# Side-chain replacements in a minibinder against PixA

The target is the methionine-rich PixA inclusion body protein of Xenorhabdus.

Target sequence: MRNIDIMLAVKAEEIMNDYGKLSKDINKPVLITPSILNKNYLRLLPEDDSVVCVDEELTLSIKANIGDMIRLNVRSLNIETTYSAALVKIEPMNVMRDGVVSMVSLPVVESVVRSVATVDMKNTVDVDINTMKDYHWMIKVNDLPSVDRISTMYYLSTIAIYRDKMLMGYIALESGLILDHTVMM

Starting binder sequence: SIIFDLKDEMVDEYPRFSIVAENIKRELLRYQREREWDNKEKAEEYLNKGIELSKKAIKDVEDEGDEDLDKVKELLKQILEEFIKLREELRAE

Predicted structure:
Amino acid sequence: MRNIDIMLAVKAEEIMNDYGKLSKDINKPVLITPSILNKNYLRLLPEDDSVVCVDEELTLSIKANIGDMIRLNVRSLNIETTYSAALVKIEPMNVMRDGVVSMVSLPVVESVVRSVATVDMKNTVDVDINTMKDYHWMIKVNDLPSVDRISTMYYLSTIAIYRDKMLMGYIALESGLILDHTVMM
Amino acid sequence: SIIFDLKDEMVDEYPRFSIVAENIKRELLRYQREREWDNKEKAEEYLNKGIELSKKAIKDVEDEGDEDLDKVKELLKQILEEFIKLREELRAE
């Protein structure tokens, strides 16, 4: 049983520049539709080789065992450091209808504490360590599909984009999750 | 939706069609989301993609000419009919 850590780096400033105005209604987020080929708004940062993005639609194939925990968070990636992004919802798109609930748990959020290291501008080896509150979303692997089948769990993720303390709005990302076996047969 | 049941039946009997079934599922889920968001134009676009996927899958099965796949073809035709029915219902709103 292990943790499978995934970070999604979101280019919040580029999204704002291209979309202009985002919805401030969390129930009507702006769907980000450009594929990775058109404009790279997203970077996937897997913690190990068990996570592979298999298409342009953010479908992840994850090699997992029953009892593994998939942990996901979001960070802003942009030159303008006043932008931030937070993953505020993960909703299965019809996991219950397709019977997929038996393979994974519903996504839940967990609070964590993160150490942040910064360098001193006058002497960079004088590192300052600070703590901050952080989060990740967790999805537990409860079952795996038959080896002769592809079964994809689809999610709609809502991301809040802020500049400083101002909510700029909400975007939505569609993603897919395929569980793959870790043992070769 | 009956499409979910039909694609499950197809894959249960013929697992090699799971990719086709997953593509069909994805377009149906996208349609349902756009309906929830009251985006009728986008919802119809996804129904059109579901129709295209179903037609292509039917043609691919026909081109194989394998009698063992006659049931797959029938299930795909039912899926196609259901997508068309959903599109007609959407246009009537």
């Amino acid at each position: 049983m292990r943790n499978i850590d995934i970070m999604l780096a979101v280019k919040a400033e580029e999204i704002m520049n291209d979309y202009g105005k985002l919805s401030k209604d969390i129930n009507k987020p702006v769907l980000i539709t450009p594929s990775i080929l058109n404009k790279n708004y997203l970077r996937l940062l897997p913690e190990d080789d068990s996570v592979v993005c298999v298409d342009e639609e953010l479908t992840l194939s994850i090699k997992a065992n029953i009892g593994d925990m998939i942990r996901l968070n979001v960070r802003s990636l942009n030159i303008e450091t006043t932008y931030s992004a937070a993953l505020v919802k993960i909703e299965p798109m019809n996991v219950m209808r397709d019977g997929v609930v038996s393979m994974v748990s519903l996504p839940v959020v967990e609070s964590v504490v993160r150490s942040v290291a910064t360098v001193d501008m006058k002497n960079t080896v004088d590192v300052d360590i600070n703590t901050m509150k952080d989060y990740h979303w967790m999805i537990k692997v409860n079952d795996l599909p038959s080896v002769d089948r592809i079964s994809t769990m689809y999610y709609l993720s809502t991301i809040a984009i802020y500049r400083d303390k101002m909510l700029m709005g909400y975007i939505a990302l569609e993603s897919g999750l395929i569980l793959d076996h870790t043992v070769m047969m | 939706s009956i499409i979910f049941d039909l694609k499950d039946e197809m894959v249960d009997e013929y697992p090699r069609f799971s990719i086709v079934a997953e593509n069909i599922k994805r377009e149906l889920l996208r349609y349902q989301r756009e309906r929830e968001w009251d985006n009728k134009e986008k919802a119809e676009e996804y129904l059109n993609k579901g129709i295209e996927l179903s037609k292509k899958a039917i043609k691919d099965v026909e081109d194989e000419g394998d009698e063992d796949l006659d049931k797959v073809k029938e299930l795909l035709k039912q899926i196609l009919e259901e997508f068309i029915k959903l599109r007609e219902e959407l246009r009537a709103e």

All structures and binding outcomes described here are predicted by computation, and none is measured.

1. The first design is Lys7Arg + Arg33Glu. Binder Lys7, in helix 1, has no lasting target contact, while Arg33, in helix 2, lies against target Leu156 and forms a salt bridge with Glu174. The pair is predicted to weaken binding. The binder adopts a different pose, with Glu33 beside target Arg97 and Ile150 to Thr152. Repulsion from Glu174 may disfavor the original placement.

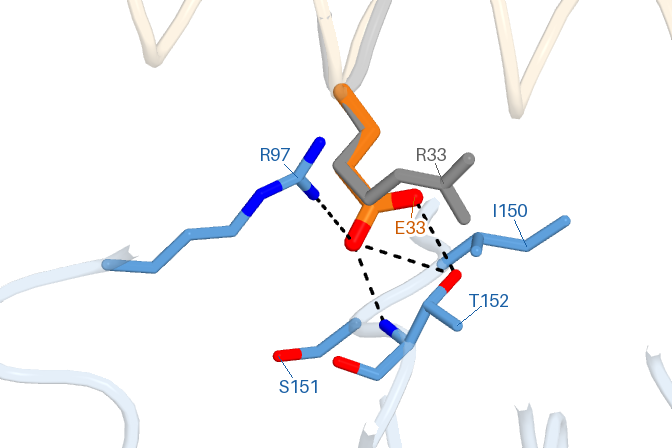
Arg33Glu near target Arg97, Ile150, Ser151 and Thr152, with the old binder laid onto the new pose, the old side chain gray, the new one orange and target residues blue. The close-ups each come from a single predicted structure, whose polar contacts are dashed; some don't hold up in repeat predictions, and the text doesn't count them.

2. Phe4Asp + Glu22Asp + Arg33Met + Glu34Val again modifies the starting design. Phe4 rests on target Arg97, Glu22 lies along Ile150 to Thr152 and hydrogen-bonds to Thr152, Arg33 pairs with Glu174, and Glu34 grazes Leu31. This design is inferior by the score. Asp22 keeps the Thr152 bonds, but Asp4 loses Arg97, and Met33 trades its salt bridge for packing on target Leu31, Met93 and Leu156. Binder Asp12 also gives up target Arg149, which Asp8 takes over. No single replacement can be blamed.

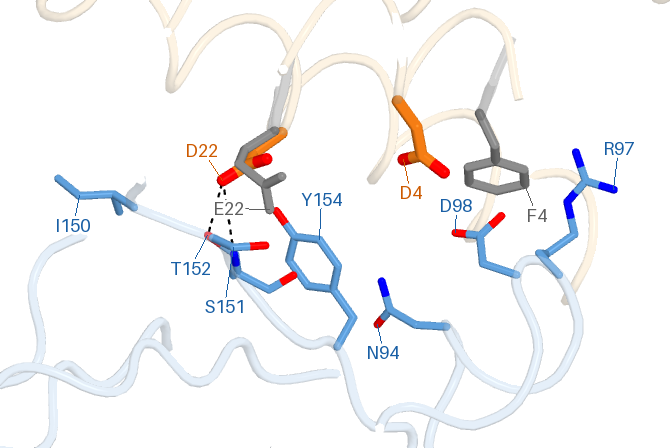
Glu22Asp and Phe4Asp, with target residues including Arg97, Thr152 and Tyr154.

3. Lys7Gln + Arg33Lys alters the noncontacting Lys7 and the partner of target Glu174. It is predicted to destabilize the complex severely, and no reliable pose emerges. Lysine keeps the charge, so the reach and branched head of arginine may matter, although Gln7 could also be responsible.

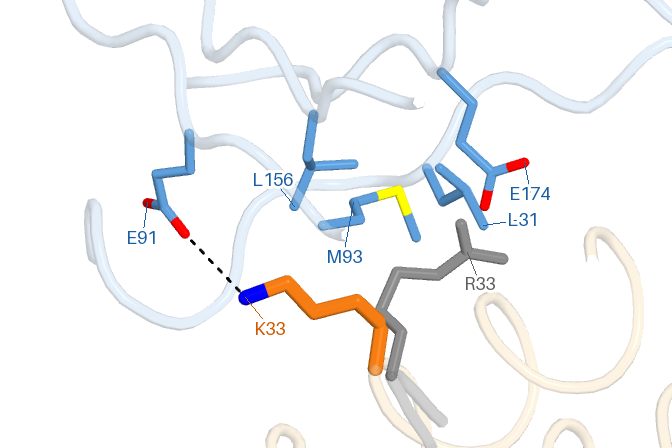
Arg33Lys with target residues including Leu31, Leu156 and Glu174.

4. Ile19Ala + Arg26Asn shortens two side chains of helix 2. Ile19 touches target Ile150, while Arg26 forms salt bridges with Asp55 and Glu174 and lies against Glu57 and Tyr154. The change is computed to be highly unfavorable. The binder cannot be placed with confidence, plausibly because it loses both a nonpolar contact and a charge suited to an acidic patch.

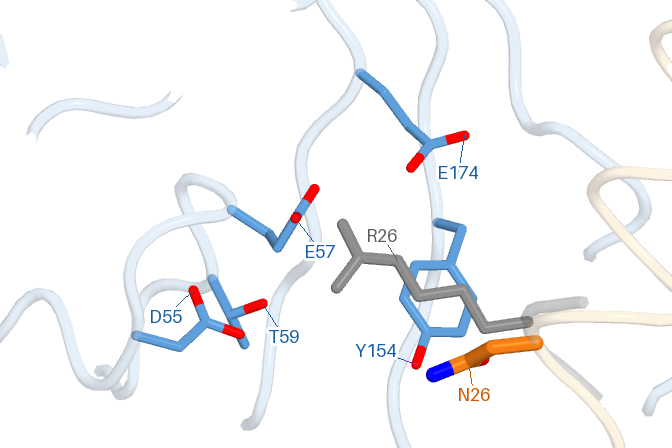
Arg26Asn laid onto the earlier pose, with target Asp55, Glu57, Tyr154 and Glu174.

5. In Asp12Gly + Trp37Tyr, the outgoing Asp12 of helix 1 pairs with target Arg149, and Trp37 of helix 2 covers target Pro29, Leu31 and Leu156. Binding is predicted to weaken greatly, leaving no trustworthy pose. Glycine cannot form the salt bridge and tyrosine offers less nonpolar surface, so either could contribute.

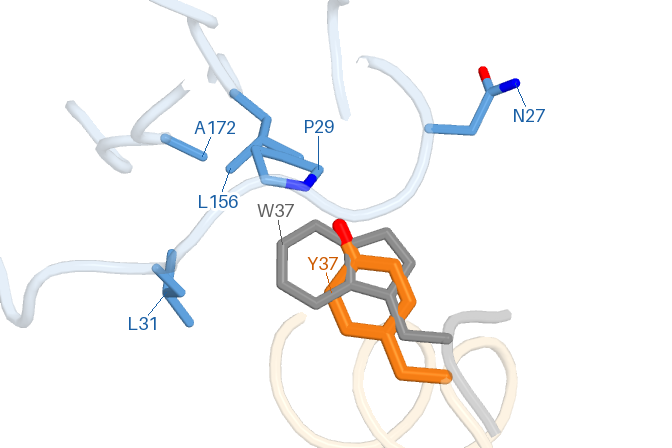
Trp37Tyr with target residues including Pro29, Leu31 and Leu156.

6. Tyr14Ser + Ile19Leu changes a loop residue with no stable target contact and the residue resting on target Ile150. The design is superior by the score and becomes the running best. Leu19 still meets Ile150, Ser14 makes no lasting contact, and binder Arg26 loses its bridge to target Glu174. These contacts do not explain the gain.

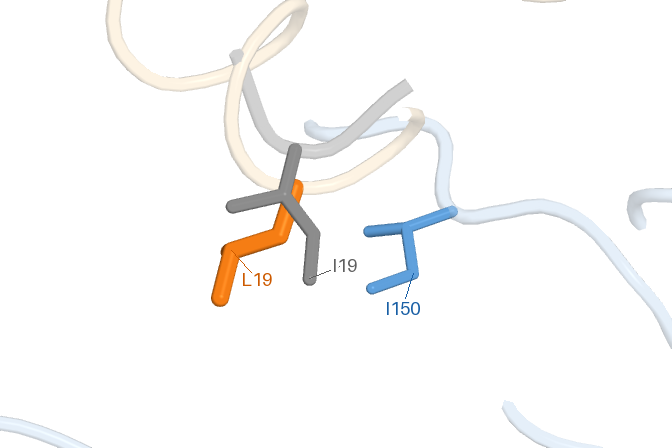
Ile19Leu beside target Ile150.

7. Glu22Asp + Leu29Tyr concerns helix 2, where Glu22 hydrogen-bonds to target Thr152 and Leu29 sits against target Met93, Asn94 and Tyr154. Predicted binding is essentially unchanged, and the running best stands. Both new residues keep these partners, suggesting that the sites tolerate a shorter acid and a larger ring. Binder Trp37 gains contact with target Pro29, while Leu19 loses Ile150.

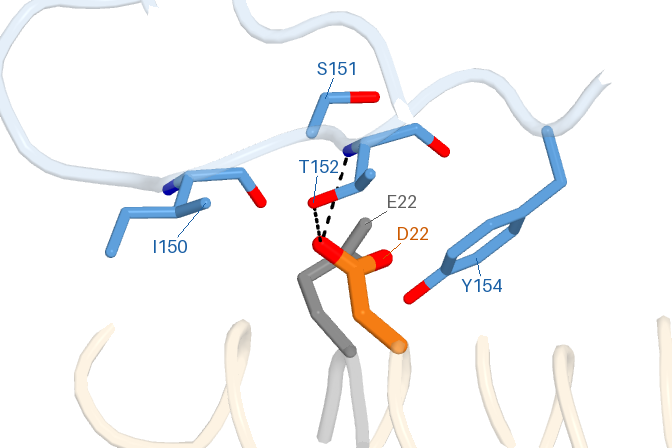
Glu22Asp with target Ile150, Ser151, Thr152 and Tyr154.

8. Asn23Lys + Leu29Tyr couples the same replacement of Leu29, the neighbor of target Met93, Asn94 and Tyr154, with one at the noncontacting Asn23. By the score it is about level with the running best, and it is not retained. Lys23 finds no steady partner, and Tyr29 touches Asn94 and Tyr154 but not Met93, so the larger ring seems to add little here.

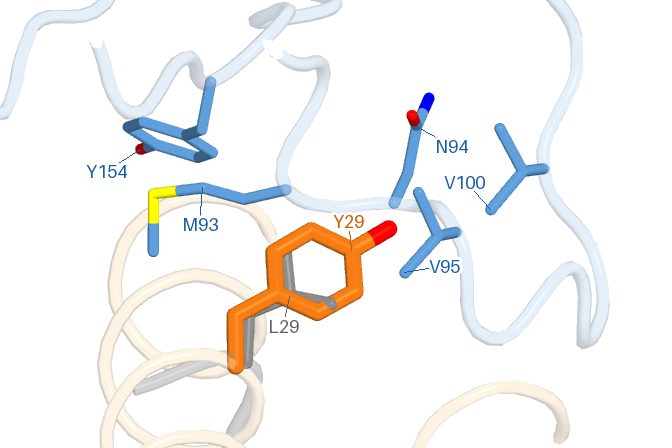
Leu29Tyr with target residues including Met93, Asn94 and Tyr154.

9. Phe4Leu + Glu22Asp + Leu29Tyr + Asp38Glu follows. In the running best, Phe4 and the loop residue Asp38 lack steady contacts, while Glu22 engages target Thr152 and Leu29 the Met93 region. The combination is predicted to stabilize the complex, and all four are carried forward. Leu4 packs against target Arg97, Asp22 adds a main-chain hydrogen bond to target Tyr154, and Glu38 remains unengaged. Since design 7 was neutral, the gain appears to need Leu4, Glu38 or both, with the Arg97 contact a plausible source.

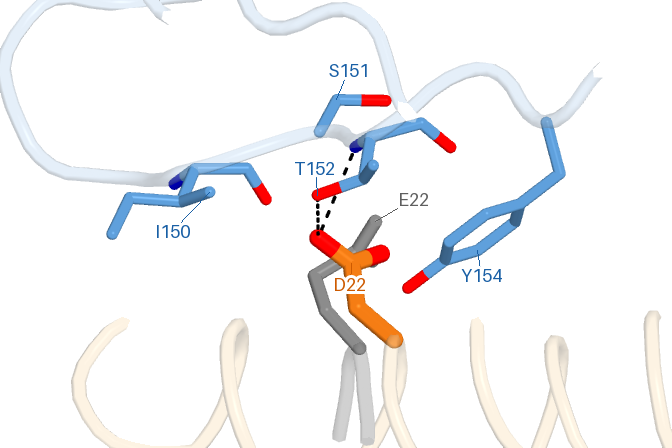
Glu22Asp in this combination, with target Ile150, Ser151, Thr152 and Tyr154.

10. Asp22Asn alone removes the charge from the residue bonded to target Thr152 and Tyr154. The replacement is computed to be favorable and enters the running best. Asn22 preserves those bonds and adds one to the backbone of target Ile150. An amide can donate hydrogen bonds as well as accept them, which probably accounts for this.

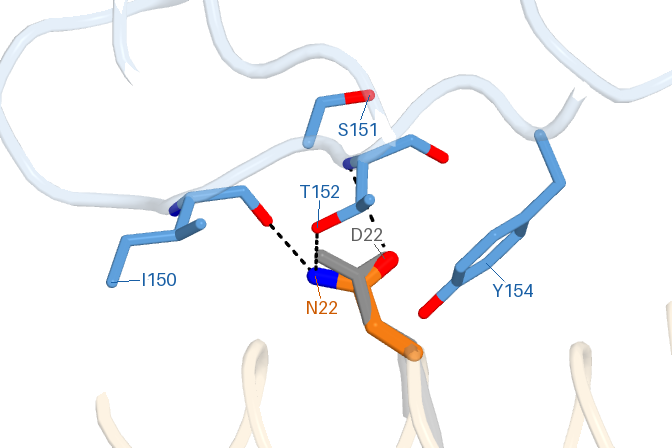
Asp22Asn with target Ile150, Ser151, Thr152 and Tyr154.

11. Lys25Trp + Arg26Lys alters adjacent basic residues in helix 2. Lys25 pairs with target Asp98 and bonds to the Thr152 backbone, Arg26 pairs with target Asp55 and Glu57, and both lean on Tyr154. The design is far inferior by the score and yields no dependable pose. Tryptophan may crowd the site, or lysine may fail to span the acids as arginine does.

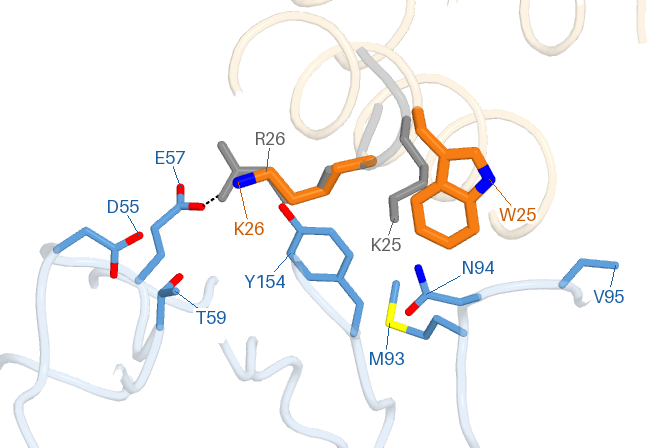
Arg26Lys and Lys25Trp, with target residues including Asp55, Glu57 and Tyr154.

12. Arg30Leu replaces a helix 2 residue that forms salt bridges with target Glu57 and Glu174. On its own, it is predicted to destabilize the complex sharply, and the pose becomes uncertain. Leucine presumably leaves both carboxylates without this charged partner.

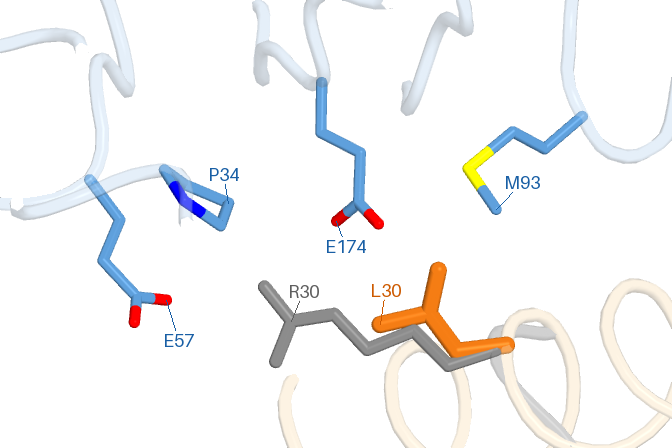
Arg30Leu laid onto the earlier pose, with target Pro34, Glu57, Met93 and Glu174.

13. Asp12Lys reverses the charge of the binder residue paired with target Arg149. The computed effect is strongly unfavorable. Lys12 only brushes Arg149, consistent with an attraction having become a repulsion. Together with design 5, this suggests that the position needs an acid.

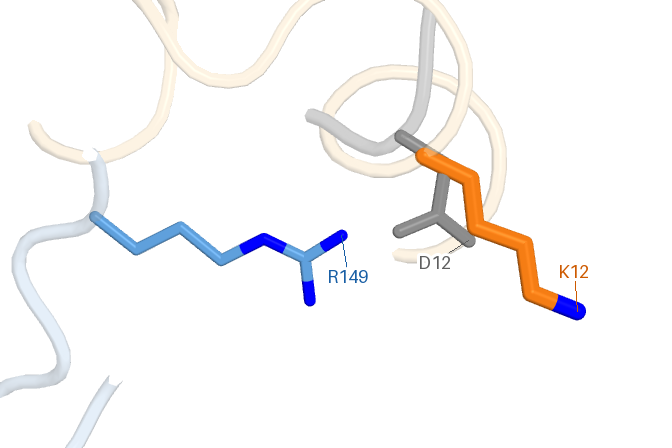
Asp12Lys beside target Arg149.

14. Lys7Phe + Asn22Asp changes the still noncontacting Lys7 and the amide bonded to target Ile150, Thr152 and Tyr154. The pair is predicted to strengthen binding and becomes the running best. Asp22 gives up the Ile150 bond, and binder Lys25 and Arg26 lose some contacts. The sequence differs from design 9 only by Phe7, which points to that residue as the source of the gain. Phe7 has no steady target contact, however, so the interface does not explain it.

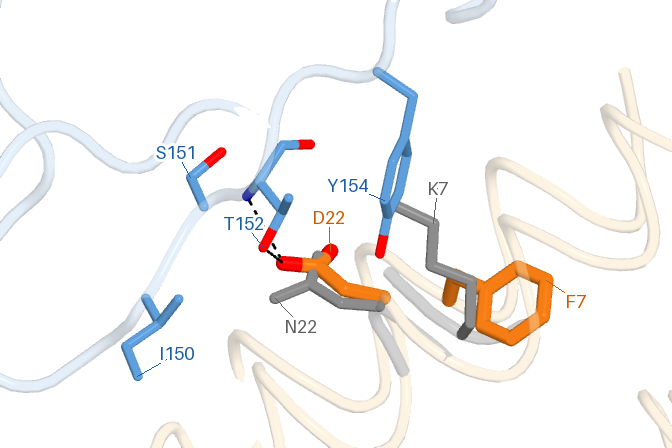
Asn22Asp and Lys7Phe, with target Ile150, Ser151, Thr152 and Tyr154.

15. Phe7Leu + Pro15Asn + Leu19Lys + Glu38Asp involves two residues without lasting contacts, Phe7 and Glu38, as well as the loop residue Pro15, which rests on target Asp148 and Arg149, and Leu19, which meets target Ile150. Binding is predicted to weaken, and the running best is kept. Asn15 hydrogen-bonds to both of its partners and Lys19 still touches Ile150. A looser loop, a charge beside a nonpolar residue or the loss of Phe7 might outweigh the new bonds.

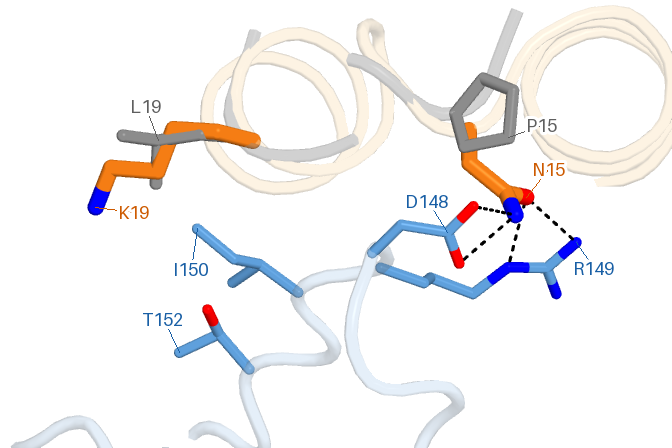
Pro15Asn and Leu19Lys, with target Asp148, Arg149, Ile150 and Thr152.

The best design overall is design 14, which carries Phe4Leu + Lys7Phe + Tyr14Ser + Ile19Leu + Glu22Asp + Leu29Tyr + Asp38Glu. It is far superior to the start by the score, and its interface is predicted with confidence.

Final binder sequence: SIILDLFDEMVDESPRFSLVADNIKRELYRYQREREWENKEKAEEYLNKGIELSKKAIKDVEDEGDEDLDKVKELLKQILEEFIKLREELRAE

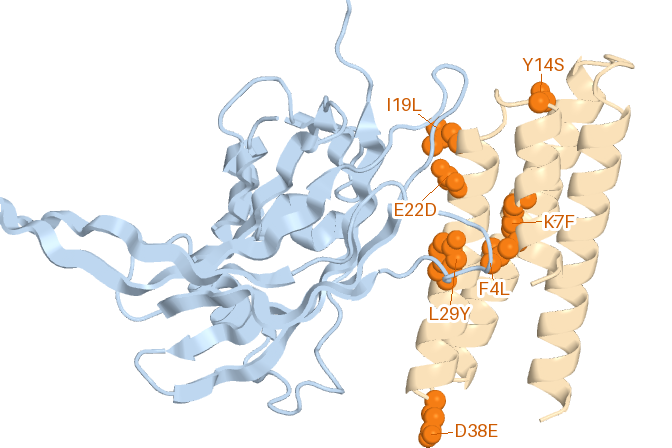
The whole final complex, with the target pale blue, the binder pale orange and side chains that differ from the start as orange spheres.

Against PixA, the predictions favor a binder that complements the target's charges. The clearest requirements, each tested singly, are an acid at binder position 12 facing target Arg149 and arginine at 30 facing Glu57 and Glu174. Arginines at 26 and 33 serve the same acidic patch, although their replacements were tested only in combination. Binder Asp5 and Asp8 pair with target Arg97, and Ser18 and a short polar residue at 22, aspartate or asparagine, hydrogen-bond along target Ile150 to Tyr154.

The favored packing places binder Leu4 on target Val95 and Arg97, Pro15 on Asp148 and Arg149, Leu19 on Ile150, tyrosine or leucine at 29 between Met93 and Tyr154, and Trp37 on Pro29 and Leu156. Phe7 is also favored, despite making no steady contact. The predictions argue against reversing the charge at 12 or removing it at 30 and, less decisively, against shrinking Trp37 or substituting lysine for the interface arginines.